# Fitting an antibody to an acidic, partly greasy helix

Some protein surfaces ask for two kinds of chemistry at once. This one carries a run of acidic side chains along a helix, which calls for positive charge and hydrogen bonding. Beside it lie greasy and aromatic residues, which call for snug, nonpolar packing. A binder has to satisfy both without burying a charge that has no partner.

The target is a MarR family winged helix-turn-helix transcriptional regulator from Lutispora; proteins of this family bind DNA to control genes. The binder is an antibody Fv, with a heavy chain (HC) and a light chain (LC). All structures and outcomes here are computed, judged from modelled complexes and how their interfaces rate; nothing has been measured.

Target sequence: MNYNLSKEIIAKITSIYRAITYINKVRLQNEKYQGNQLPFITRIHDNPGISQEELSVLLKIDRTTISKAIKKLEDQGAVIRKKPRDDKRVWQLYVSDELLNDYQDIIDYLRYLYSITNCLTKEEMEVLYMLLNKVEKEASIMWSRFSD

Starting design: VH: EVQLVESGPALVKPTQTLTLTCSFSGFSLDTRYIYVSWIRQPPGKALEWLALIYRGKYRDYITYSSSLKTRLTISKDTSKSQVVLTMTNMDPVDTATYYCARIDRPTSKGSSAFDLWGRGTLVTVSS VL: QPVLTQPPSASGTPGQRVTISCSGSSSNIEVLHVSWYQQVPGTAPKLLIYGNSNRPSGVPDRFSGSKSATSASLAISGLQSEDEADYYCAARDISRGLNWVFGGGTKLTVL

Computed backbone of the complex, before any changes:
């Protein structure tokens, strides 16, 4: 019954994602870090000592993709890993001293990028977040049925 | 040829506001990732970092010591090649030699260290 | 009290090797870069080591830096009388808003 409206909603989400991806490609093409790396950088910065498993849960990204992303950031010198003294089963993640020097520029870019929601009132943003969260949960359930 | 020189009053009374100027040559604060910082040293004691300013990719960034941030303001005047620090409500415990110092990230492979220091200026806070 | 702990003094004889320790924590030295400064009495500090172990141009290779876990070390080989100075370690600290913190300093005496 709601097929046409569902189609248009998904088309809008896809169009927004493509716009953000394109902006990241153009604005970051000569920069150290790609747009798809920024969510990992900010979450590790905000949660010093986070594990790869905790990061996978936080970002809703599978462990293989997380492991590849973290390895790349480590090779670039942006992230360091260390063994915890009291739980040696997991590696703790930290942003490096080199990344910290770039962090203000990264945050200012993200403020620019996320300003696309400034067309909304605070109330509209809160409702949109709630509705997107409902759809995201259902998408995650569908995805998990295929990712063993 | 590349240097920093601090200037300001040698004597300040308690509660007054201190204004210090760092005059520099041989580099520009419009160059990205060149930092100018203020660091002080009480007589016979350790160094204490106060504040820094630098030009990043999009704007100037400023960071203050967490313990002193309510008393500090740092600014720059690019046309005069100067960085200015103000510190409010001076107290005798603020008696120190005040240094300005540089971090030159472009030549240090992204490492942050104070590679160039001024000679310092002694500020005494006394009634 | 300084966040980074250094012995207040050290000594050696000309030609010998001296090390100066800098003890920190998991919020600074363990995960962030260490730098070292030499201060001859009555003068401004001078950078000796940055990025844990790198020497800037003009610093003799008898100065070397290293770190392990939460501790850093400055080593001076072939000690000379002009090495008599105060030595400070420094790092940023995650728990203090990434402010720079300095060690309390070590007075090196050449005997």
């Amino acid at each position: 019954m709601n097929y046409n409206l569902s189609k248009e909603i998904i088309a809008k989400i896809t169009s927004i994602y493509r716009a953000i991806t394109y902006i990241n490609k153009v604005r970051l093409q000569n920069e150290k870090y790609q747009g798809n790396q920024l969510p990992f950088i900010t979450r590790i910065h905000d949660n010093p000592g986070i594990s790869q498993e905790e990061l996978s849960v936080l970002l809703k990204i599978d462990r293989t993709t997380i492991s590849k992303a973290i390895k790349k950031l480590e090779d670039q010198g942006a992230v360091i890993r260390k063994k915890p003294r009291d739980d040696k089963r997991v590696w703790q993640l930290y942003v490096s001293d080199e990344l910290l020097n770039d962090y203000q520029d990264i945050i200012d870019y993200l403020r620019y990028l996320y300003s696309i929601t400034n067309c909304l009132t605070k109330e509209e943003m809160e409702v949109l977040y709630m509705l997107l969260n409902k759809v995201e949960k259902e998408a995650s359930i569908m995805w998990s049925r295929f990712s063993d | 040829e590349v240097q920093l020189v601090e200037s300001g009053p040698a004597l300040v009374k308690p509660t007054q506001t201190l204004t210090l100027t760092c005059s520099f040559s041989g580099f520009s604060l419009d160059t990205r990732y060149i930092y100018v910082s203020w660091i002080r040293q009480p007589p016979g004691k350790a160094l204490e970092w106060l504040a820094l300013i630098y030009r990043g990719k999009y704007r100037d960034y400023i960071t203050y010591s967490s313990s002193l941030k309510t008393r500090l303001t740092i600014s720059k005047d690019t046309s005069k090649s100067q960085v200015v620090l103000t510190m409010t409500n001076m107290d005798p415990v603020d008696t120190a030699t005040y240094y300005c110092a540089r971090i030159d990230r472009p030549t240090s492979k992204g490492s942050s260290a104070f590679d160039l220091w001024g000679r310092g200026t002694l500020v005494t806070v006394s009634s | 009290q300084p966040v980074l702990t250094q012995p207040p003094s050290a000594s050696g004889t000309p030609g010998q090797r001296v090390t100066i320790s800098c003890s920190g924590s998991s919020s600074n030295i363990e995960v962030l870069h260490v730098s070292w400064y030499q201060q001859v009495p009555g003068t401004a500090p001078k950078l000796l080591i940055y990025g844990n172990s790198n020497r800037p141009s003009g610093v003799p290779d008898r100065f070397s830096g290293s770190k392990s876990a939460t501790s850093a070390s400055l080593a001076i080989s072939g000690l000379q009388s002009e090495d008599e100075a105060d030595y400070y370690c420094a790092a940023r600290d995650i728990s203090r808003g990434l402010n720079w913190v300095f060690g309390g300093g070590t007075k090196l005496t050449v005997l």

Numbering runs sequentially along each chain. On the target, the acidic group includes D97, E98, D102, D105 and D108, while I80, Y94, V95 and L100 offer nonpolar surface. In the starting model, HC mostly faces the acidic helix: Y33, Y58 and Y61 meet D105, R59 pairs with D108, and R105 pairs with D102. LC covers the greasier side, with E30 paired to the target's K82. This design is the first current lead.

## LC H33Q

What happens when H33, in CDR-L1, becomes glutamine?

Result: The candidate comes out level with the current lead in the prediction, so the lead stays. H33 packs on the target's D97, hydrogen-bonds to it through its backbone, and reaches E98 with its side chain. Q33 keeps both D97 contacts but loses E98, and nearby LC R92 loses its salt bridge with D97. Glutamine is also polar and fairly large, which may be why the swap is tolerated.

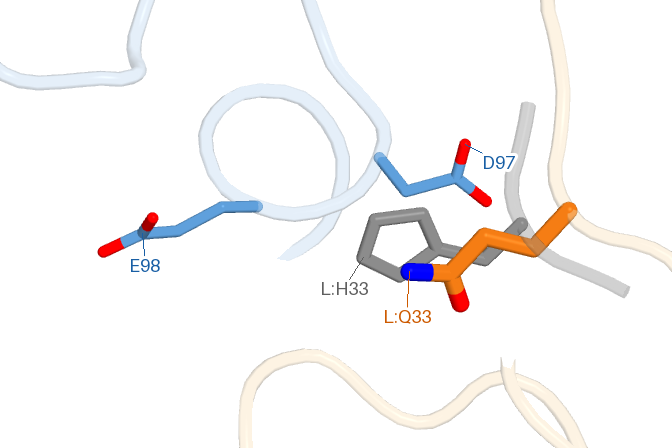
LC H33Q beside target residues D97 and E98, with the old side chain in gray, the new one in orange and the target in blue. In every panel, a dashed line is a polar contact in that particular model; the text counts only contacts that most of the models share.

## LC V31F

Does a larger, aromatic side chain at V31, also in CDR-L1, change the fit?

Result: No real difference is predicted, and the current lead is kept. V31 packs on the target's I80, K82 and Y94, and F31 packs on the same three. The extra ring brings no new partner, which is consistent with the flat outcome.

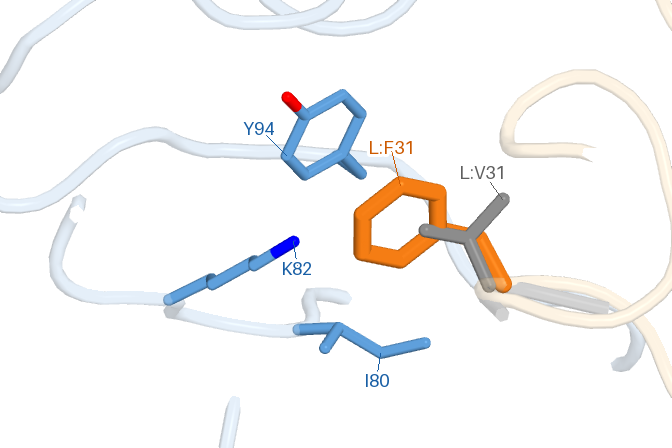
LC V31F with target residues I80, K82 and Y94.

## HC R59F

Can R59, in CDR-H2, give way to phenylalanine?

Result: This replacement is predicted to impair binding severely, and the lead is unchanged. R59 packs on the target's D108 and forms a salt bridge with it, though R111 places another positive charge nearby. With F59 the model no longer settles on a trustworthy bound arrangement, so there are no new contacts to read. A likely reason is that a greasy ring suits this charged surroundings poorly.

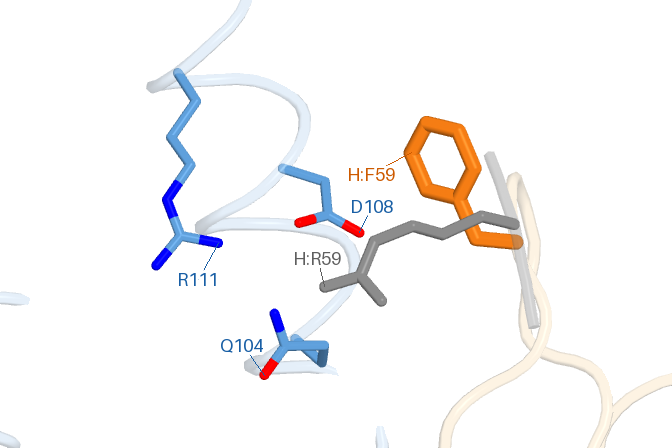
HC R59F with target residues Q104, D108 and R111.

## HC S108Q

What does glutamine do in place of S108, in CDR-H3?

Result: The candidate comes out ahead in the prediction and becomes the current lead. Neither S108 nor Q108 has a lasting contact with the target. Elsewhere, HC K57 stops packing on E31 and LC H33 loses its hydrogen bond to E98. The contacts therefore leave the gain unexplained.

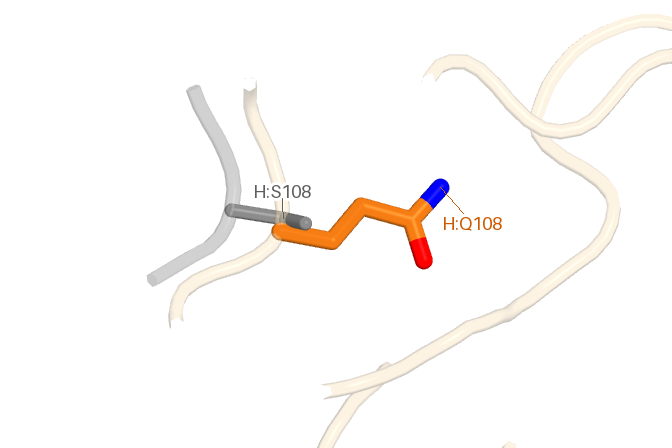
HC S108Q, with no target residue close enough to be drawn.

## HC S112G

Is the small side chain of S112, in CDR-H3, needed?

Result: The predicted effect is strongly negative, and the S108Q design remains the lead. S112 hydrogen-bonds to the target's N101. With G112 there is no reliable bound model to compare. Glycine has no side chain to offer N101, which may contribute to the loss.

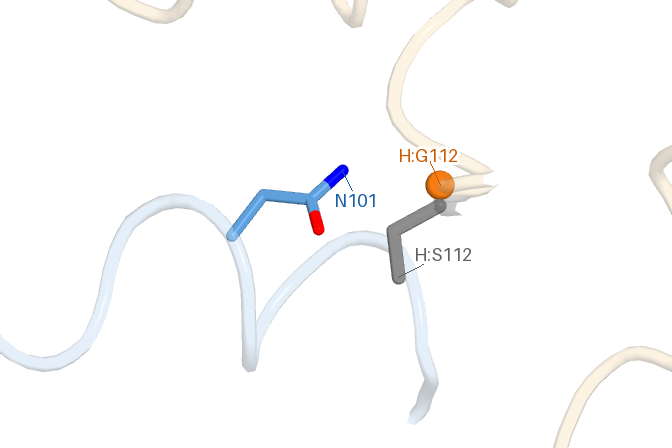
HC S112G with target residue N101.

## HC R59D

What if R59 has its charge reversed, to aspartate?

Result: The candidate is predicted to bind about as well as the current lead, which stays in place. The salt bridge and packing with D108 disappear, and D59 now sits near that residue with the same negative charge. That should be unfavorable, yet the prediction barely moves. Set beside R59F, this suggests that the position tolerates a polar side chain better than a greasy one, whatever its charge.

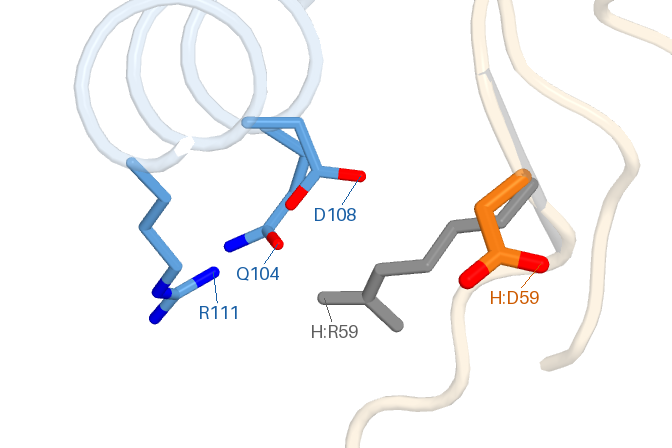
HC R59D with target residues Q104, D108 and R111.

## HC Y54D

Can aspartate stand in for Y54, in CDR-H2?

Result: The candidate falls far behind in the prediction, and the lead does not change. Y54 only grazes the target's N101 and Q104, so its contacts alone would not foretell such a drop. D54 yields no dependable bound model. The loss of a large aromatic side chain at the interface's edge is one possible reason.

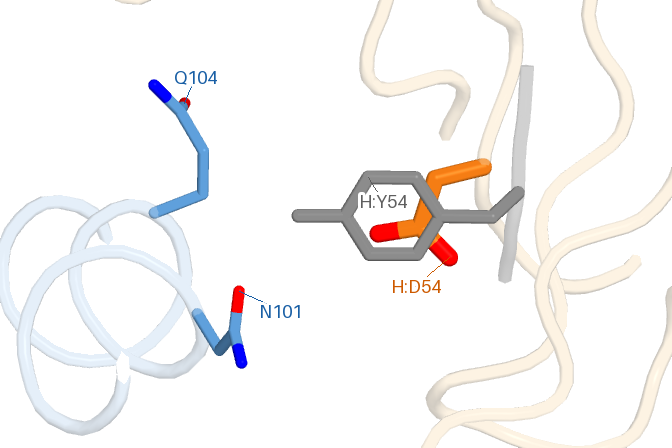
HC Y54D laid onto the earlier design's pose, with target residues N101 and Q104.

## LC E30D + L32F

How do two CDR-L1 replacements, a shorter acid at E30 and an aromatic ring at L32, behave together?

Result: The pair is predicted to improve binding, and it joins S108Q in the new current lead. E30 packs on the target's K82 and forms a salt bridge with it; D30 keeps both and adds a backbone hydrogen bond. F32 packs on D97 and L100, just as L32 does. LC L98 also gains packing on H45, while HC Y61 loses a hydrogen bond to the backbone of Q104 and LC R92 loses one to N101. The two edits were never separated, so neither can claim the gain.

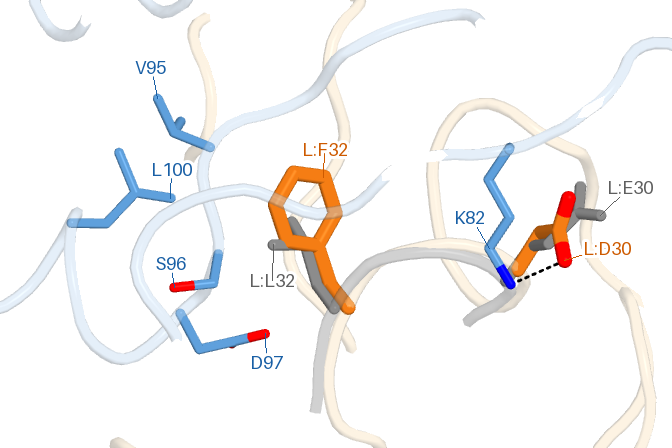
LC E30D + L32F with target residues K82, V95, S96, D97 and L100.

## LC H33A

How much of H33's side chain is needed in this new lead?

Result: The predicted effect is negative, and the lead holds. H33 packs on D97 and hydrogen-bonds to it through its backbone; A33 keeps only the backbone bond. LC R92 gains a hydrogen bond to N101, but HC G110 loses its backbone bond to the same residue. Since the larger Q33 kept the packing and held level, lost bulk against D97 is a reasonable explanation.

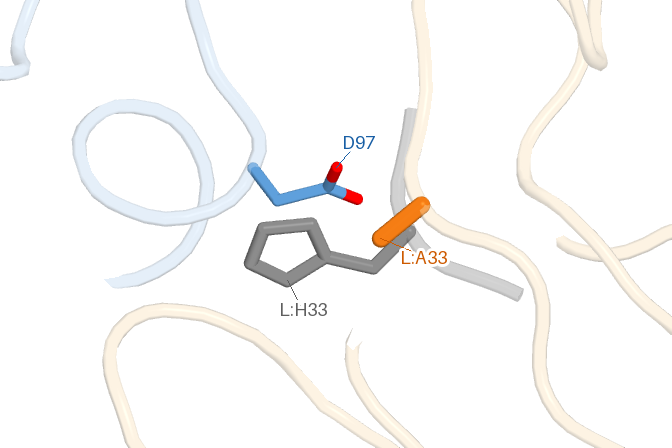
LC H33A with target residue D97.

## HC G56T

Is there room for a side chain at G56, in CDR-H2?

Result: Threonine is predicted to impair binding badly, leaving the lead as it was. G56 lies close to the target's D105 with only a glancing contact. T56 gives no convincing bound model. Crowding by the added side chain is a plausible cause.

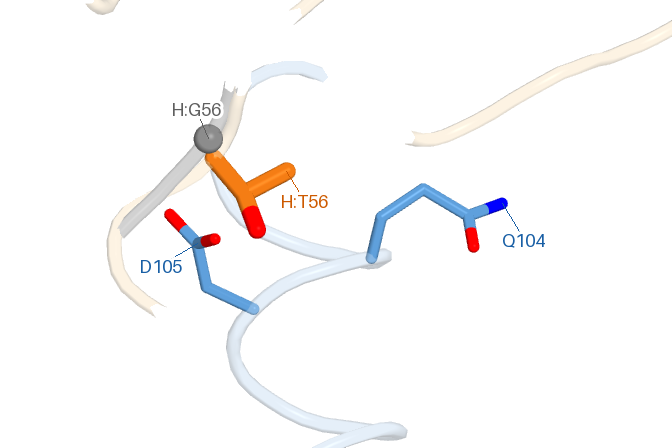
HC G56T laid onto the earlier design's pose, with target residues Q104 and D105.

## HC R105N

Can a shorter, uncharged asparagine replace R105, in CDR-H3?

Result: The candidate comes out behind in the prediction, and the lead stays. R105 hydrogen-bonds to the backbone of N101, packs on that residue and forms a salt bridge with D102. N105 retains only a hydrogen bond to N101. HC K57 regains packing on E31, while HC G110 loses its backbone bond to N101. Asparagine carries no charge to pair with D102, which may account for part of the decline.

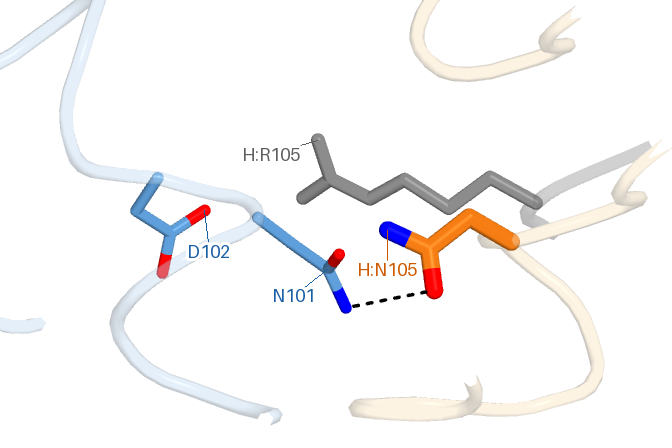
HC R105N with target residues N101 and D102.

## HC R105K

Does lysine, which keeps the positive charge, do the job of R105?

Result: No: the predicted effect is strongly negative, and the lead is retained. K105 still packs on N101 but makes neither the hydrogen bond nor the salt bridge to D102. LC R92 gains a hydrogen bond to N101, and HC G110 again loses its own. Positive charge alone seems insufficient here; N105, which keeps a hydrogen bond to N101, fares less badly.

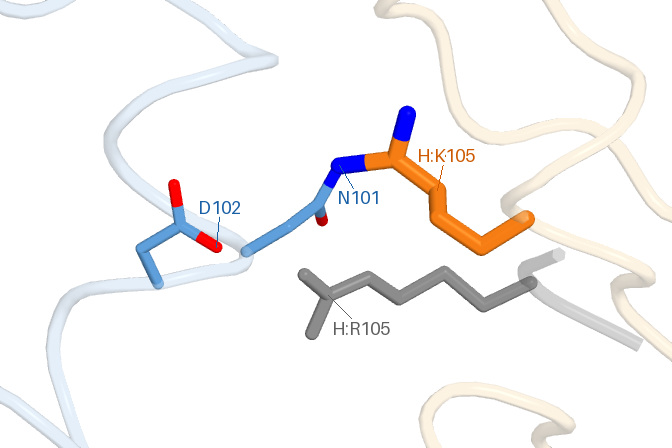
HC R105K with target residues N101 and D102.

## HC Y54T + Y61G

What if two CDR-H2 tyrosines are cut down together, Y54 to threonine and Y61 to glycine?

Result: The candidate lands far behind in the prediction, and the lead is untouched. In the lead, Y54 packs on Q104, while Y61 packs on Q104, D105 and D108 and hydrogen-bonds to D105. T54 has no lasting contact and G61 merely brushes Q104. HC R32 gains a salt bridge with D105 and HC Y35 a hydrogen bond to the backbone of N101, but Y33, K57 and Y58 all lose contacts with D105. Losing two large aromatic side chains probably hurts, though the shares of each cannot be told apart.

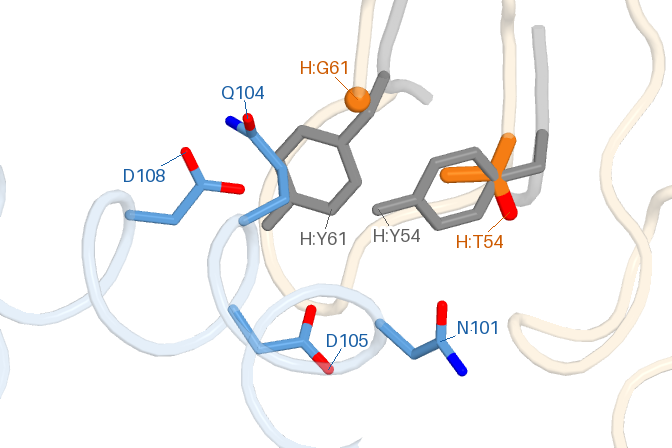
HC Y54T + Y61G with target residues N101, Q104, D105 and D108.

## LC R92I

Can R92, in CDR-L3, be made nonpolar?

Result: Isoleucine is predicted to impair binding severely, so the lead stands. R92 forms a salt bridge with D97 and packs on L100; I92 keeps only the packing. HC K57 regains packing on E31, but HC G110 loses its bond to N101, LC I94 its packing on Y94, and LC L98 its packing on H45. An uncharged side chain cannot answer D97's charge, a likely part of the problem, although H33Q lost the same salt bridge at little predicted cost.

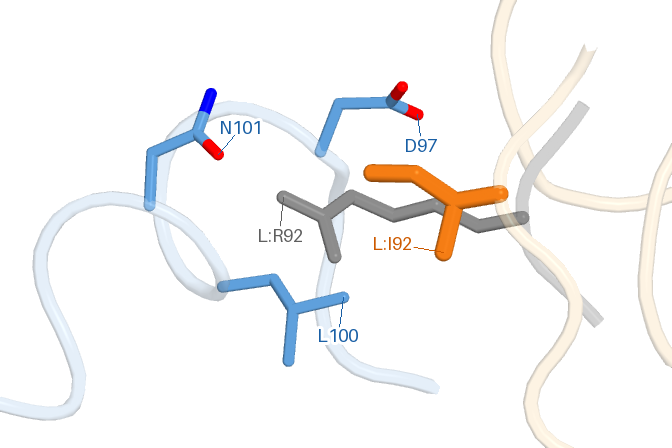
LC R92I with target residues D97, L100 and N101.

## HC G56E

How does G56 take a longer, acidic side chain?

Result: The candidate comes out far behind in the prediction, and the lead is kept. G56 still only skims D105, and E56 leaves no believable bound model. As with threonine, added bulk is the simplest shared explanation.

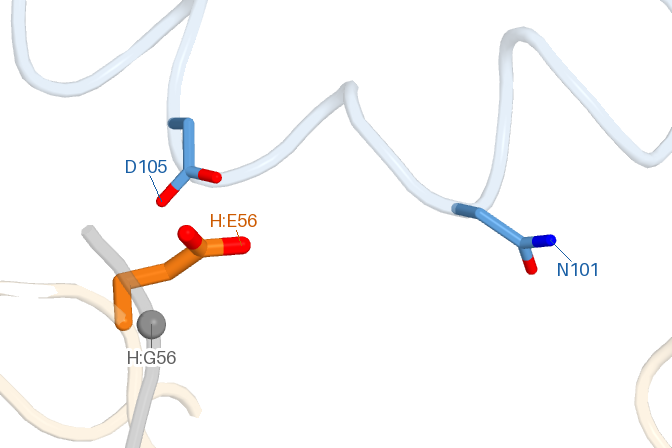
HC G56E laid onto the earlier design's pose, with target residues N101 and D105.

## LC L98Y

What does tyrosine bring in place of L98, in CDR-L3?

Result: The predicted effect is positive, and the candidate becomes the current lead. L98 packs on the target's H45 and L100. Y98 keeps both, adds packing on V95, and its side chain hydrogen-bonds to the backbone of H45. A larger ring that also carries a polar group plausibly suits this mixed patch.

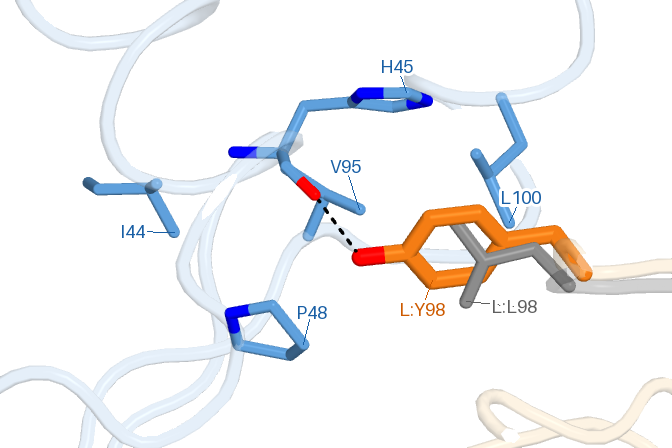
LC L98Y with target residues I44, H45, P48, V95 and L100.

## HC S112R

Can S112 carry a long, positively charged side chain?

Result: The candidate is predicted to be no better or worse than the lead, which stays. S112's hydrogen bond to N101 is replaced by packing of R112 on that residue. HC P106 also packs on N101, while HC R105 loses its contacts with N101 and D102. The new packing may offset those losses.

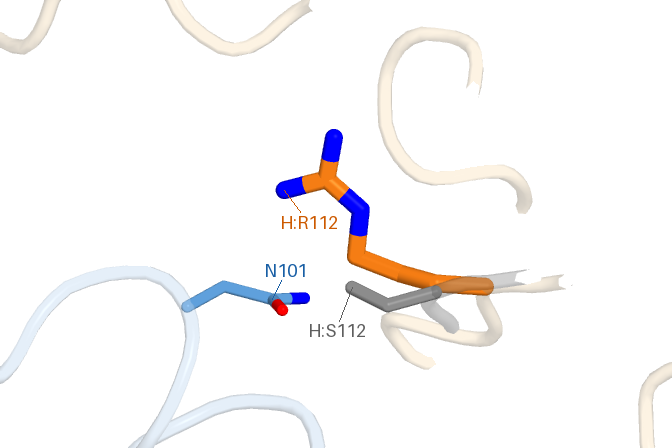
HC S112R with target residue N101.

## The final design

The best design overall is the L98Y lead, which combines HC S108Q with LC E30D + L32F + L98Y. It is predicted to be far better than the starting design, with a confidently modelled interface.

Final design: VH: EVQLVESGPALVKPTQTLTLTCSFSGFSLDTRYIYVSWIRQPPGKALEWLALIYRGKYRDYITYSSSLKTRLTISKDTSKSQVVLTMTNMDPVDTATYYCARIDRPTQKGSSAFDLWGRGTLVTVSS VL: QPVLTQPPSASGTPGQRVTISCSGSSSNIDVFHVSWYQQVPGTAPKLLIYGNSNRPSGVPDRFSGSKSATSASLAISGLQSEDEADYYCAARDISRGYNWVFGGGTKLTVL

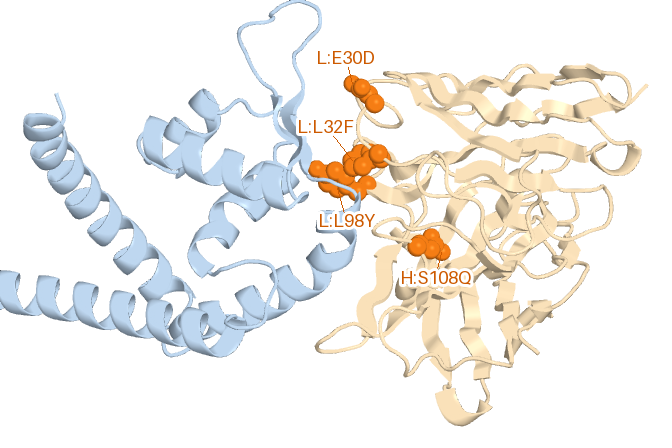
The whole final complex, with the target in pale blue, the binder in pale orange, and side chains that differ from the start as orange spheres.

## What this target wants from a binder

The predictions favor a heavy chain that meets the acidic helix with aromatic and hydrogen-bonding side chains. Y33, Y58 and Y61 gather around D105, and trimming Y61 together with Y54 is costly. Y54 itself looks worth keeping, since aspartate there also fails. R105 is favored over lysine or asparagine for reaching N101 and D102, although S112R shows its contacts can be lost without a net penalty. At S112, serine or arginine is tolerated but glycine is not. R59 can become aspartate but not phenylalanine, so its salt bridge with D108 does not look essential. G56 is best left as glycine.

On the light chain, the predictions favor an arginine at R92 near D97 and L100, and a side chain with some bulk at H33, where glutamine matches histidine but alanine falls short. Tyrosine at position 98 suits the patch formed by H45, V95 and L100. D30 beside K82 and F32 against L100 are favored as a pair, with their separate worth unknown. V31 gains nothing from a larger ring. Q108 helps too, for reasons the contacts do not show.

Above all, the predictions warn against added bulk at G56, a greasy ring at R59, and the loss of charge at R92.